User: The target is a STAS domain-containing protein.

Target sequence: MAITSTVSPDGNQVTIYIQGRFDFSSHQDFRNAYEKLPKVPSQYRVDLQGTTYLDSSALGMLLLLRDYAGGEQSRIQVVNCSPDVKKILLISNFEQLFDIE

Starting minibinder: MRETLRELLAFFETGEYRDNPEEVFDLIWRIILEPEDGLSAAQTEYIHTIMRLFLGGPLAEHKRRRIIRLIRRLLQ

This is the structural model for those sequences.
Amino acid sequence: MAITSTVSPDGNQVTIYIQGRFDFSSHQDFRNAYEKLPKVPSQYRVDLQGTTYLDSSALGMLLLLRDYAGGEQSRIQVVNCSPDVKKILLISNFEQLFDIE
Amino acid sequence: MRETLRELLAFFETGEYRDNPEEVFDLIWRIILEPEDGLSAAQTEYIHTIMRLFLGGPLAEHKRRRIIRLIRRLLQ
């Protein structure tokens, strides 16, 4: 399982890609993906196209990203959700906290 | 959901979460999925706060007590 990221040329947008399981085993890699950037971006994207499994720890990791990014001031998209992942995010009341596409 | 909340409470009261942190997430998962009509806004806020406190770093005693209080409020 791998977490990778790309940063826009101006450093203001980061996309974090989750491949495979998005669970507690990933928490340090996920935190590193947004904390160890050379510059704090103004916009975050979490791309779940490759995500095959997501649990409550992943939900918590997204909440920590939101706290890091400024809480209510944050701009976080969660994109490429499978129907099952999208249902989980909706049941968890995440659509008021994140831009879910 | 009440029985799952009691299990989660016991886990934090006994300190068992230190040996089995994955079980905490399994219990939270069940709490989110068990209600037929989903969680209320207040329940959601408590569950989200518990998740952030547990994942947000080493669990100092004051955070543990706060988690316990939140679980007890969910049981009321």

Model: All structures and binding outcomes here are predictions, and no experiment backs them.

User: What does Y46F do to the binder?

Model: Predicted affinity stays about level, so the starting design remains the running best. The change removes a hydroxyl from the binder's third helix, at a position where neither tyrosine nor phenylalanine keeps a steady hold on the target.

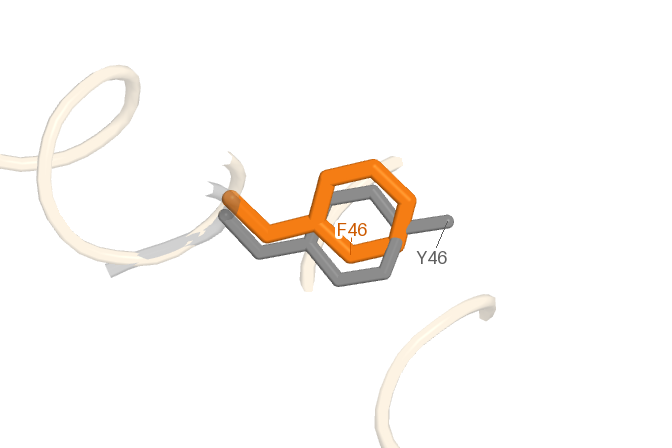
Y46F, with the old side chain gray and the new one orange; target residues, blue in close-ups, are too distant to appear here. Each close-up shows one of several predicted models, with close polar atoms joined by dashes; the description keeps to bonds found in a majority of the models.

User: And R52Y, on the same helix?

Model: It brings a large predicted loss. The binder's Arg52 lies against the target's Leu63 and Leu64 and forms a salt bridge with its Asp67. Arginine suits such a spot, having a hydrocarbon stem and a charged tip. Tyrosine is neutral and more rigid, and the model cannot place this mutant reliably.

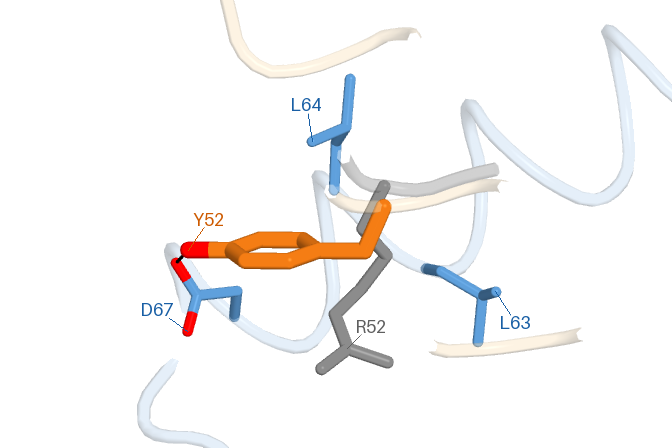
R52Y beside the target's Leu63, Leu64 and Asp67.

User: How does H48L fare?

Model: It scores below the running best. His48, on the binder's third helix, touches the target's Leu63 and Phe94 and hydrogen-bonds to the backbone of its Ser92. Leucine keeps the nonpolar contacts but cannot make that bond, a plausible reason for the loss. The binder's Thr44, Met51 and Arg52 also give up some packing, though Met51 picks up target Ser56, and Arg52 comes near the target's similarly charged Arg66.

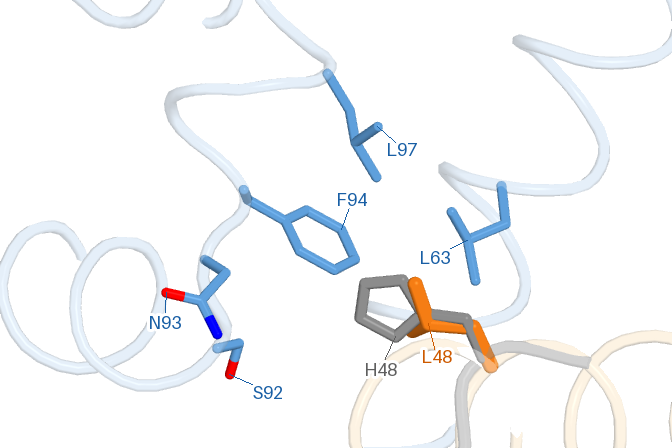
H48L among the target's Leu63, Ser92, Asn93, Phe94 and Leu97.

User: What about F25A/L55M?

Model: Predicted affinity rises, and this mutant becomes the running best. On the binder's second helix, Ala25 loses the ring's contacts with the target's Phe24 and Ser57 but keeps a backbone hydrogen bond to its Ser56. On the third helix, Met55 still covers target Phe24, Ser57 and Gly60, and exchanges Met61 for His27. Flexible methionine may fit that patch better, but the changes come together, so neither can take the credit.

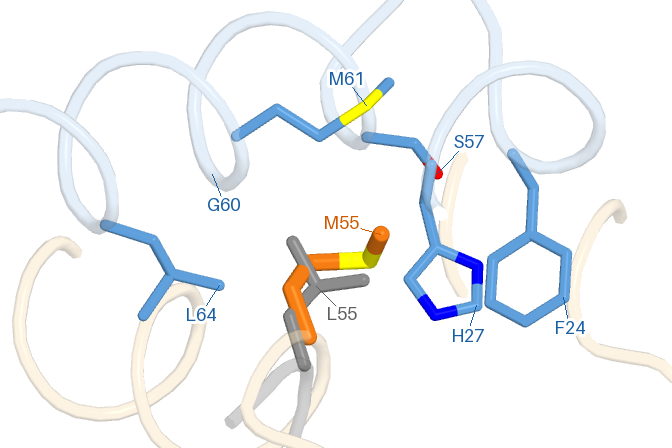
L55M with the target's Phe24, His27, Ser57, Gly60, Met61 and Leu64.

User: What happens on adding T44Y/M51F?

Model: By the model, this mutant is far less likely to bind. In the running best, the third helix's Thr44 hydrogen-bonds to target Asn93, while Met51 rests on target Leu59, Gly60 and Leu63. With both replaced by aromatic residues, no convincing complex emerges. Crowding is a reasonable guess, though either change could be responsible.

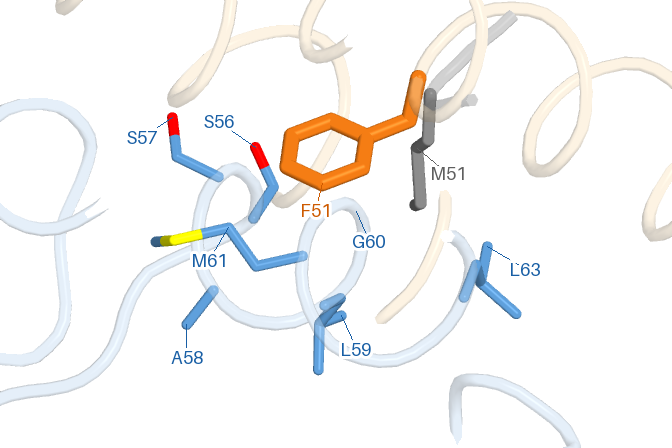
M51F laid onto the earlier design's pose, near target residues including Leu59, Gly60 and Leu63.

User: Where does I32F/L33V land?

Model: About even with the running best, and it is not kept. On the binder's second helix, Phe32 meets target Ser92 as isoleucine does, while the shorter Val33 only grazes target Ile91, which leucine rests against. The binder's Trp29 gains target Ile91 but loses Asp55, Ser56 and Leu59, and its Phe54 reaches target Phe24. These shifts may cancel out.

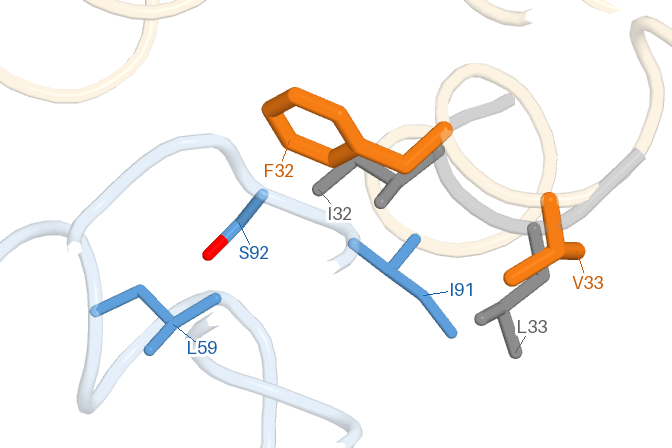
I32F/L33V next to the target's Leu59, Ile91 and Ser92.

User: How about R52N?

Model: Predicted binding is much weaker, with no dependable placement on the target. Asparagine is polar, but short and uncharged. Since tyrosine also fares badly here, the binder probably needs arginine's combination of reach and charge to span the target's leucines and pair with its Asp67.

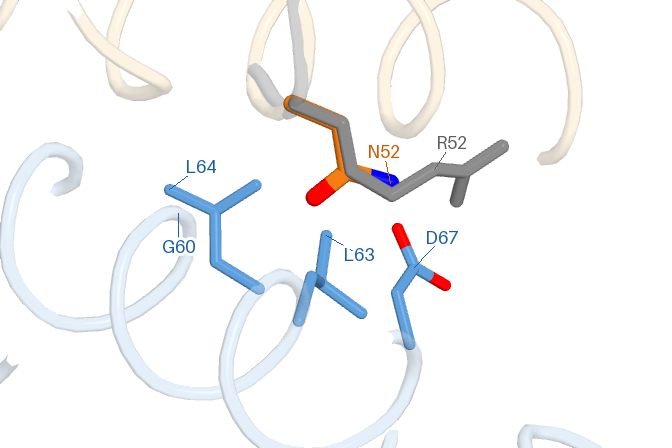
R52N overlaid on the earlier design's pose, with the target's Gly60, Leu63, Leu64 and Asp67.

User: What does the model make of H48F?

Model: A predicted loss. Phenylalanine keeps histidine's contacts with the target's Leu63 and Phe94 and adds Leu97, but drops the hydrogen bond to target Ser92. The binder's Phe54 gains target Phe24, while its Arg52 again approaches target Arg66. The extra packing apparently cannot offset the missing bond and the possible charge repulsion.

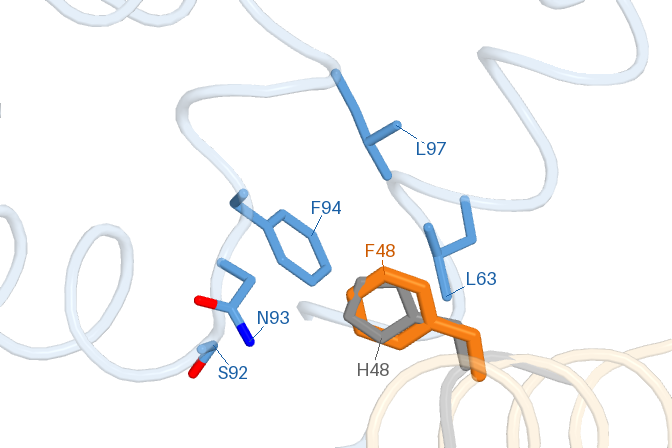
H48F with the target's Leu63, Ser92, Asn93, Phe94 and Leu97.

User: And a larger ring, H48W?

Model: It scores far below the running best, and the model finds no trustworthy bound arrangement. Tryptophan can donate a hydrogen bond, as histidine can, but its double ring may be too bulky to aim that donor at the target's Ser92 backbone.

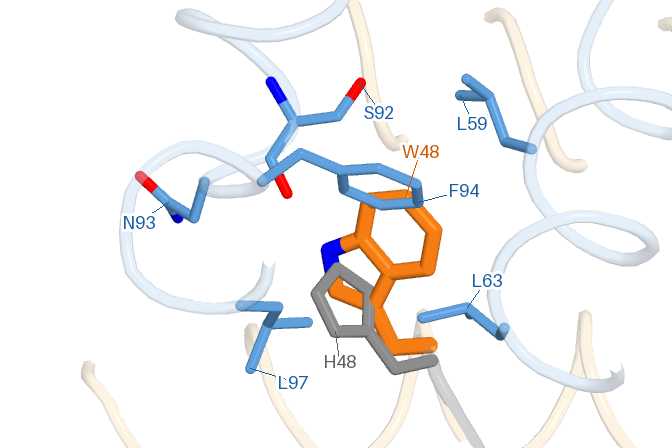
H48W laid onto the earlier design's pose, near target residues including Leu63, Ser92 and Phe94.

User: What about a flexible chain there, H48M?

Model: Predicted affinity falls sharply, and the complex is too uncertain for contacts to be read. Methionine offers neither histidine's ring nor its hydrogen-bond donor. Taken together, the replacements suggest that this site prefers a compact polar ring, though the contacts do not explain why methionine fares worse than leucine.

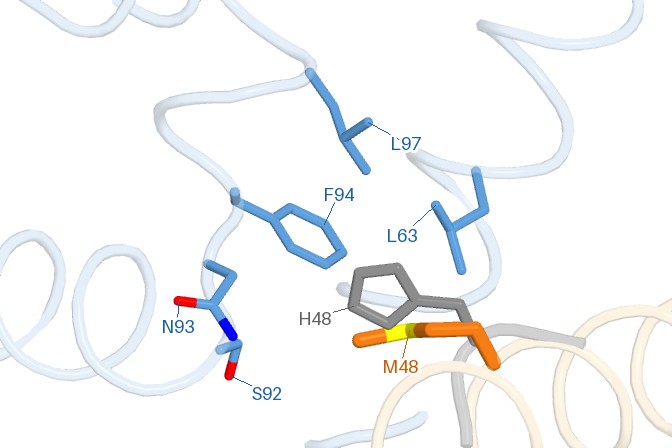
H48M beside the target's Leu63, Ser92, Asn93, Phe94 and Leu97.

User: How does I28Y compare?

Model: Predicted binding is weaker than for the running best. Ile28, on the binder's second helix, sits against target Ser56, whereas tyrosine only brushes it. The long, flat ring seems unable to fill the nearby space as the compact, branched chain does.

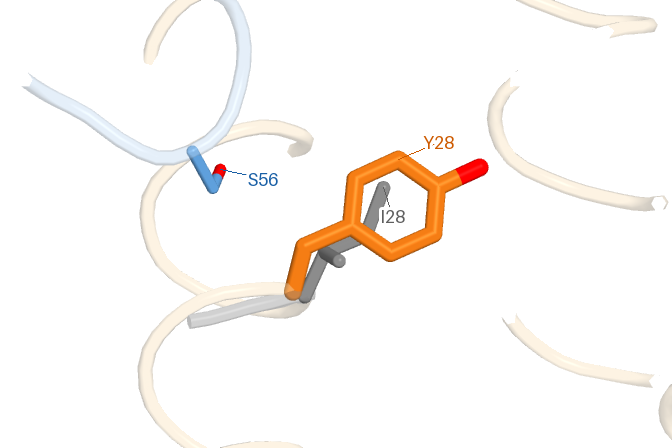
I28Y next to the target's Ser56.

User: What comes of M51I?

Model: The model rates it less likely to bind. The binder's Met51 spans the target's Leu59, Gly60 and Leu63, and isoleucine retains only Leu63. Being shorter and branched close to the backbone, it probably cannot extend over the surface that the target's small glycine leaves open.

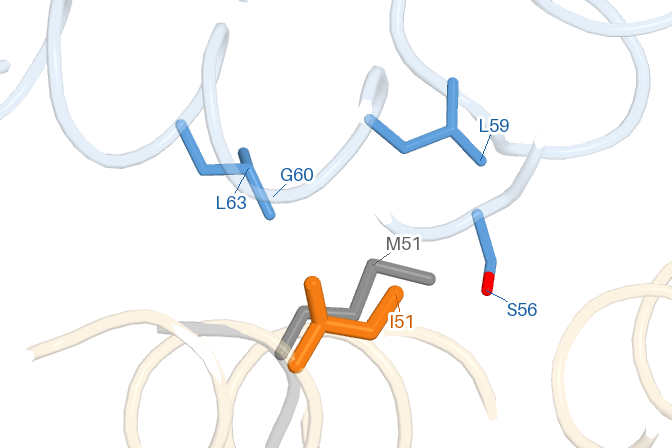
M51I with the target's Ser56, Leu59, Gly60 and Leu63.

User: And L39R, in a binder loop?

Model: That is a large predicted loss. Leu39 makes only glancing contact with the target's Ile91 and Asn93, and arginine makes none that lasts. Elsewhere, the binder's Trp29 loses target Leu59 and its Ile32 loses target Ser92. The leucine may therefore help position the second helix, which would make it matter more than its own contacts suggest.

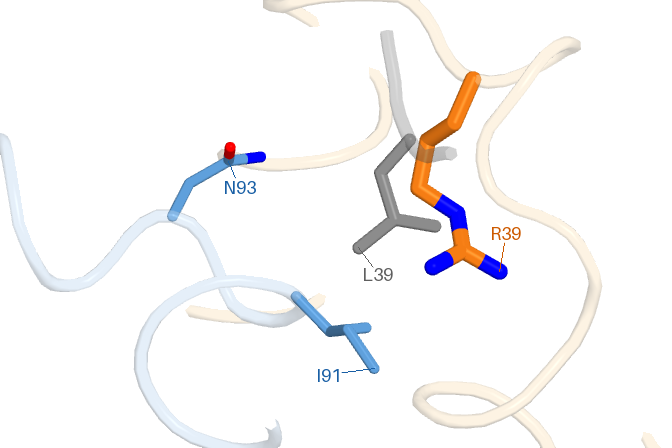
L39R near the target's Ile91 and Asn93.

User: What does M51L give?

Model: A predicted gain, so it joins F25A/L55M in the running best. The binder's Leu51 keeps target Leu63 and trades Leu59 and Gly60 for Ser56. Leucine branches farther from the backbone than isoleucine, suits helices well and is less floppy than methionine, which may give a better fit. The binder's Phe54 also meets target Phe24, but that contact appears in mutants that do not improve, too.

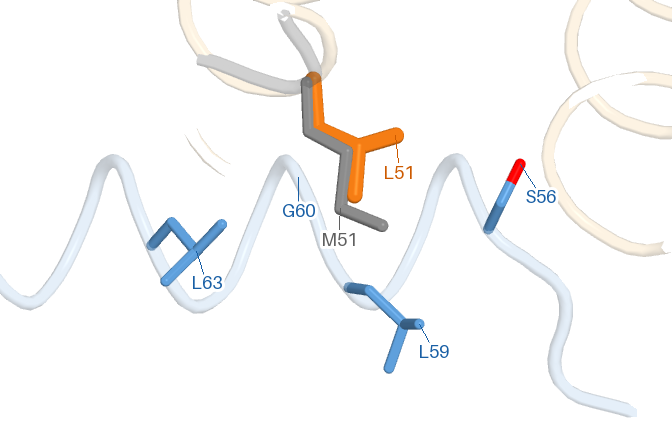
M51L with the target's Ser56, Leu59, Gly60 and Leu63.

User: How does L33P turn out?

Model: It scores far below the new running best, without a credible docked structure. The binder's Leu33 leans on target Ile91. Loosening that contact is tolerated in I32F/L33V, so the likelier trouble is the backbone: proline lacks the amide hydrogen used in helical bonding and may distort the second helix.

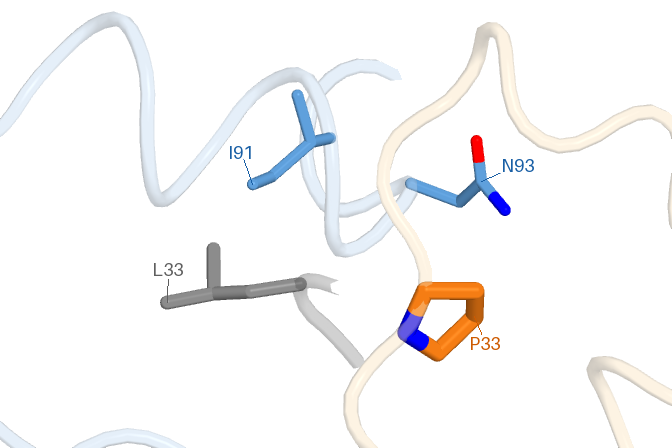
L33P overlaid on the earlier design's pose, beside the target's Ile91 and Asn93.

User: What about A25Q/L51I?

Model: Predicted affinity falls steeply. The binder's Gln25 keeps its backbone bond to target Ser56, adds hydrogen bonds to Ser56 and the backbone of Ser57, and lies against Ser57. However, Ile51 loses leucine's contact with target Ser56, the binder's Pro21 and Phe54 leave target Phe24, and its Arg52 leaves target Leu64. Isoleucine is suspect given M51I, but glutamine's share is unknown. Added hydrogen bonds do not guarantee a better interface.

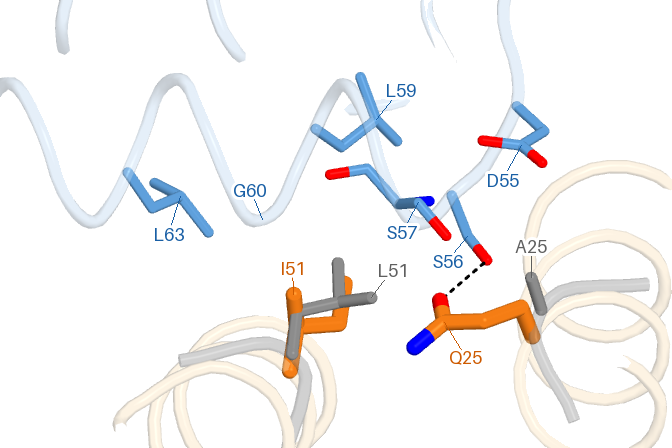
A25Q/L51I among the target's Asp55, Ser56, Ser57, Leu59, Gly60 and Leu63.

User: And W29Q?

Model: Predicted binding is stronger, and the change enters the running best. Trp29, on the binder's second helix, spreads over the target's Leu54, Asp55, Ser56, Leu59 and Ile88. Glutamine covers less, resting against target Asp55, but it hydrogen-bonds to the backbone of target Ser56. An amide may suit this partly polar spot, where a target loop enters a helix, better than a bulky ring does.

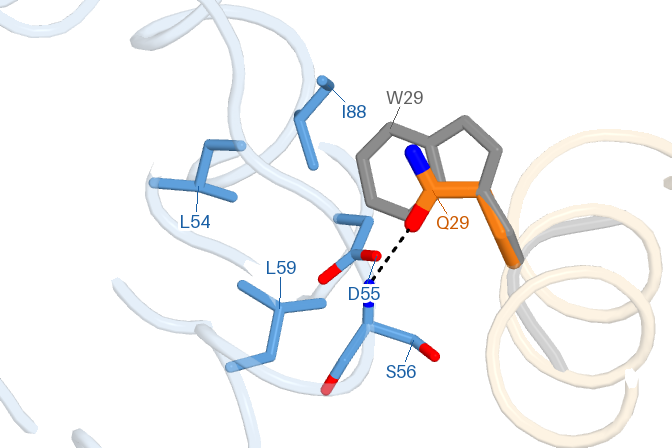
W29Q with the target's Leu54, Asp55, Ser56, Leu59 and Ile88.

User: Which design is best overall?

Model: The one carrying F25A/W29Q/M51L/L55M. It scores far above the start, and its interface is predicted with confidence.

Final sequence: MRETLRELLAFFETGEYRDNPEEVADLIQRIILEPEDGLSAAQTEYIHTILRLFMGGPLAEHKRRRIIRLIRRLLQ

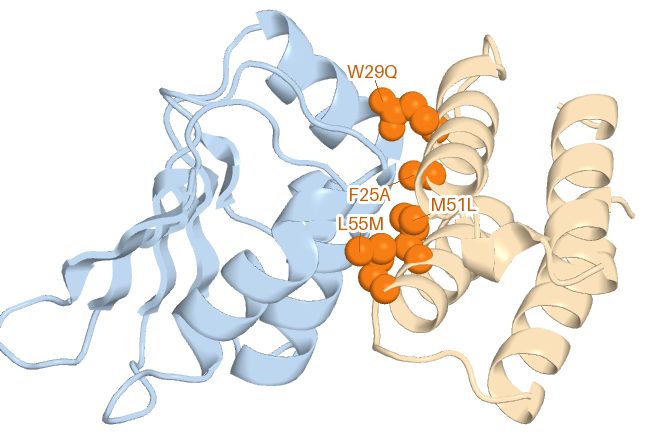
The final complex, with the target pale blue, the binder pale orange and the side chains that differ from the start as orange spheres.

User: So what does this target want from a binder?

Model: The predictions favor closely fitted nonpolar side chains alongside well-placed polar ones. On the binder's third helix, they favor His48, which bonds to the target's Ser92 backbone while touching its Leu63 and Phe94, and Arg52, which crosses the target's Leu63 and Leu64 to reach its Asp67. Every replacement tried at either position is a predicted loss. At binder position 51, leucine scores above methionine, and isoleucine below both. The best design also keeps Thr44 bonded to target Asn93 and sets Met55 against target Phe24, His27, Ser57 and Gly60, although that methionine's gain is seen only together with Ala25.

On the second helix, the favored arrangement gathers around target Ser56, with a backbone bond from Ala25, compact packing from Ile28 and a hydrogen bond from Gln29. Farther along, the binder's nonpolar Ile32 and Leu33 meet target Ser92 and Ile91 and tolerate some variation, as does its Tyr46, away from the interface.

The predictions argue against giving the binder tyrosine at 28, proline at 33, arginine in place of the loop's Leu39, aromatic rings at 44 and 51 together, or the A25Q/L51I pair. Across these mutants, shape and hydrogen-bond placement appear to count for more than bulk or extra contacts.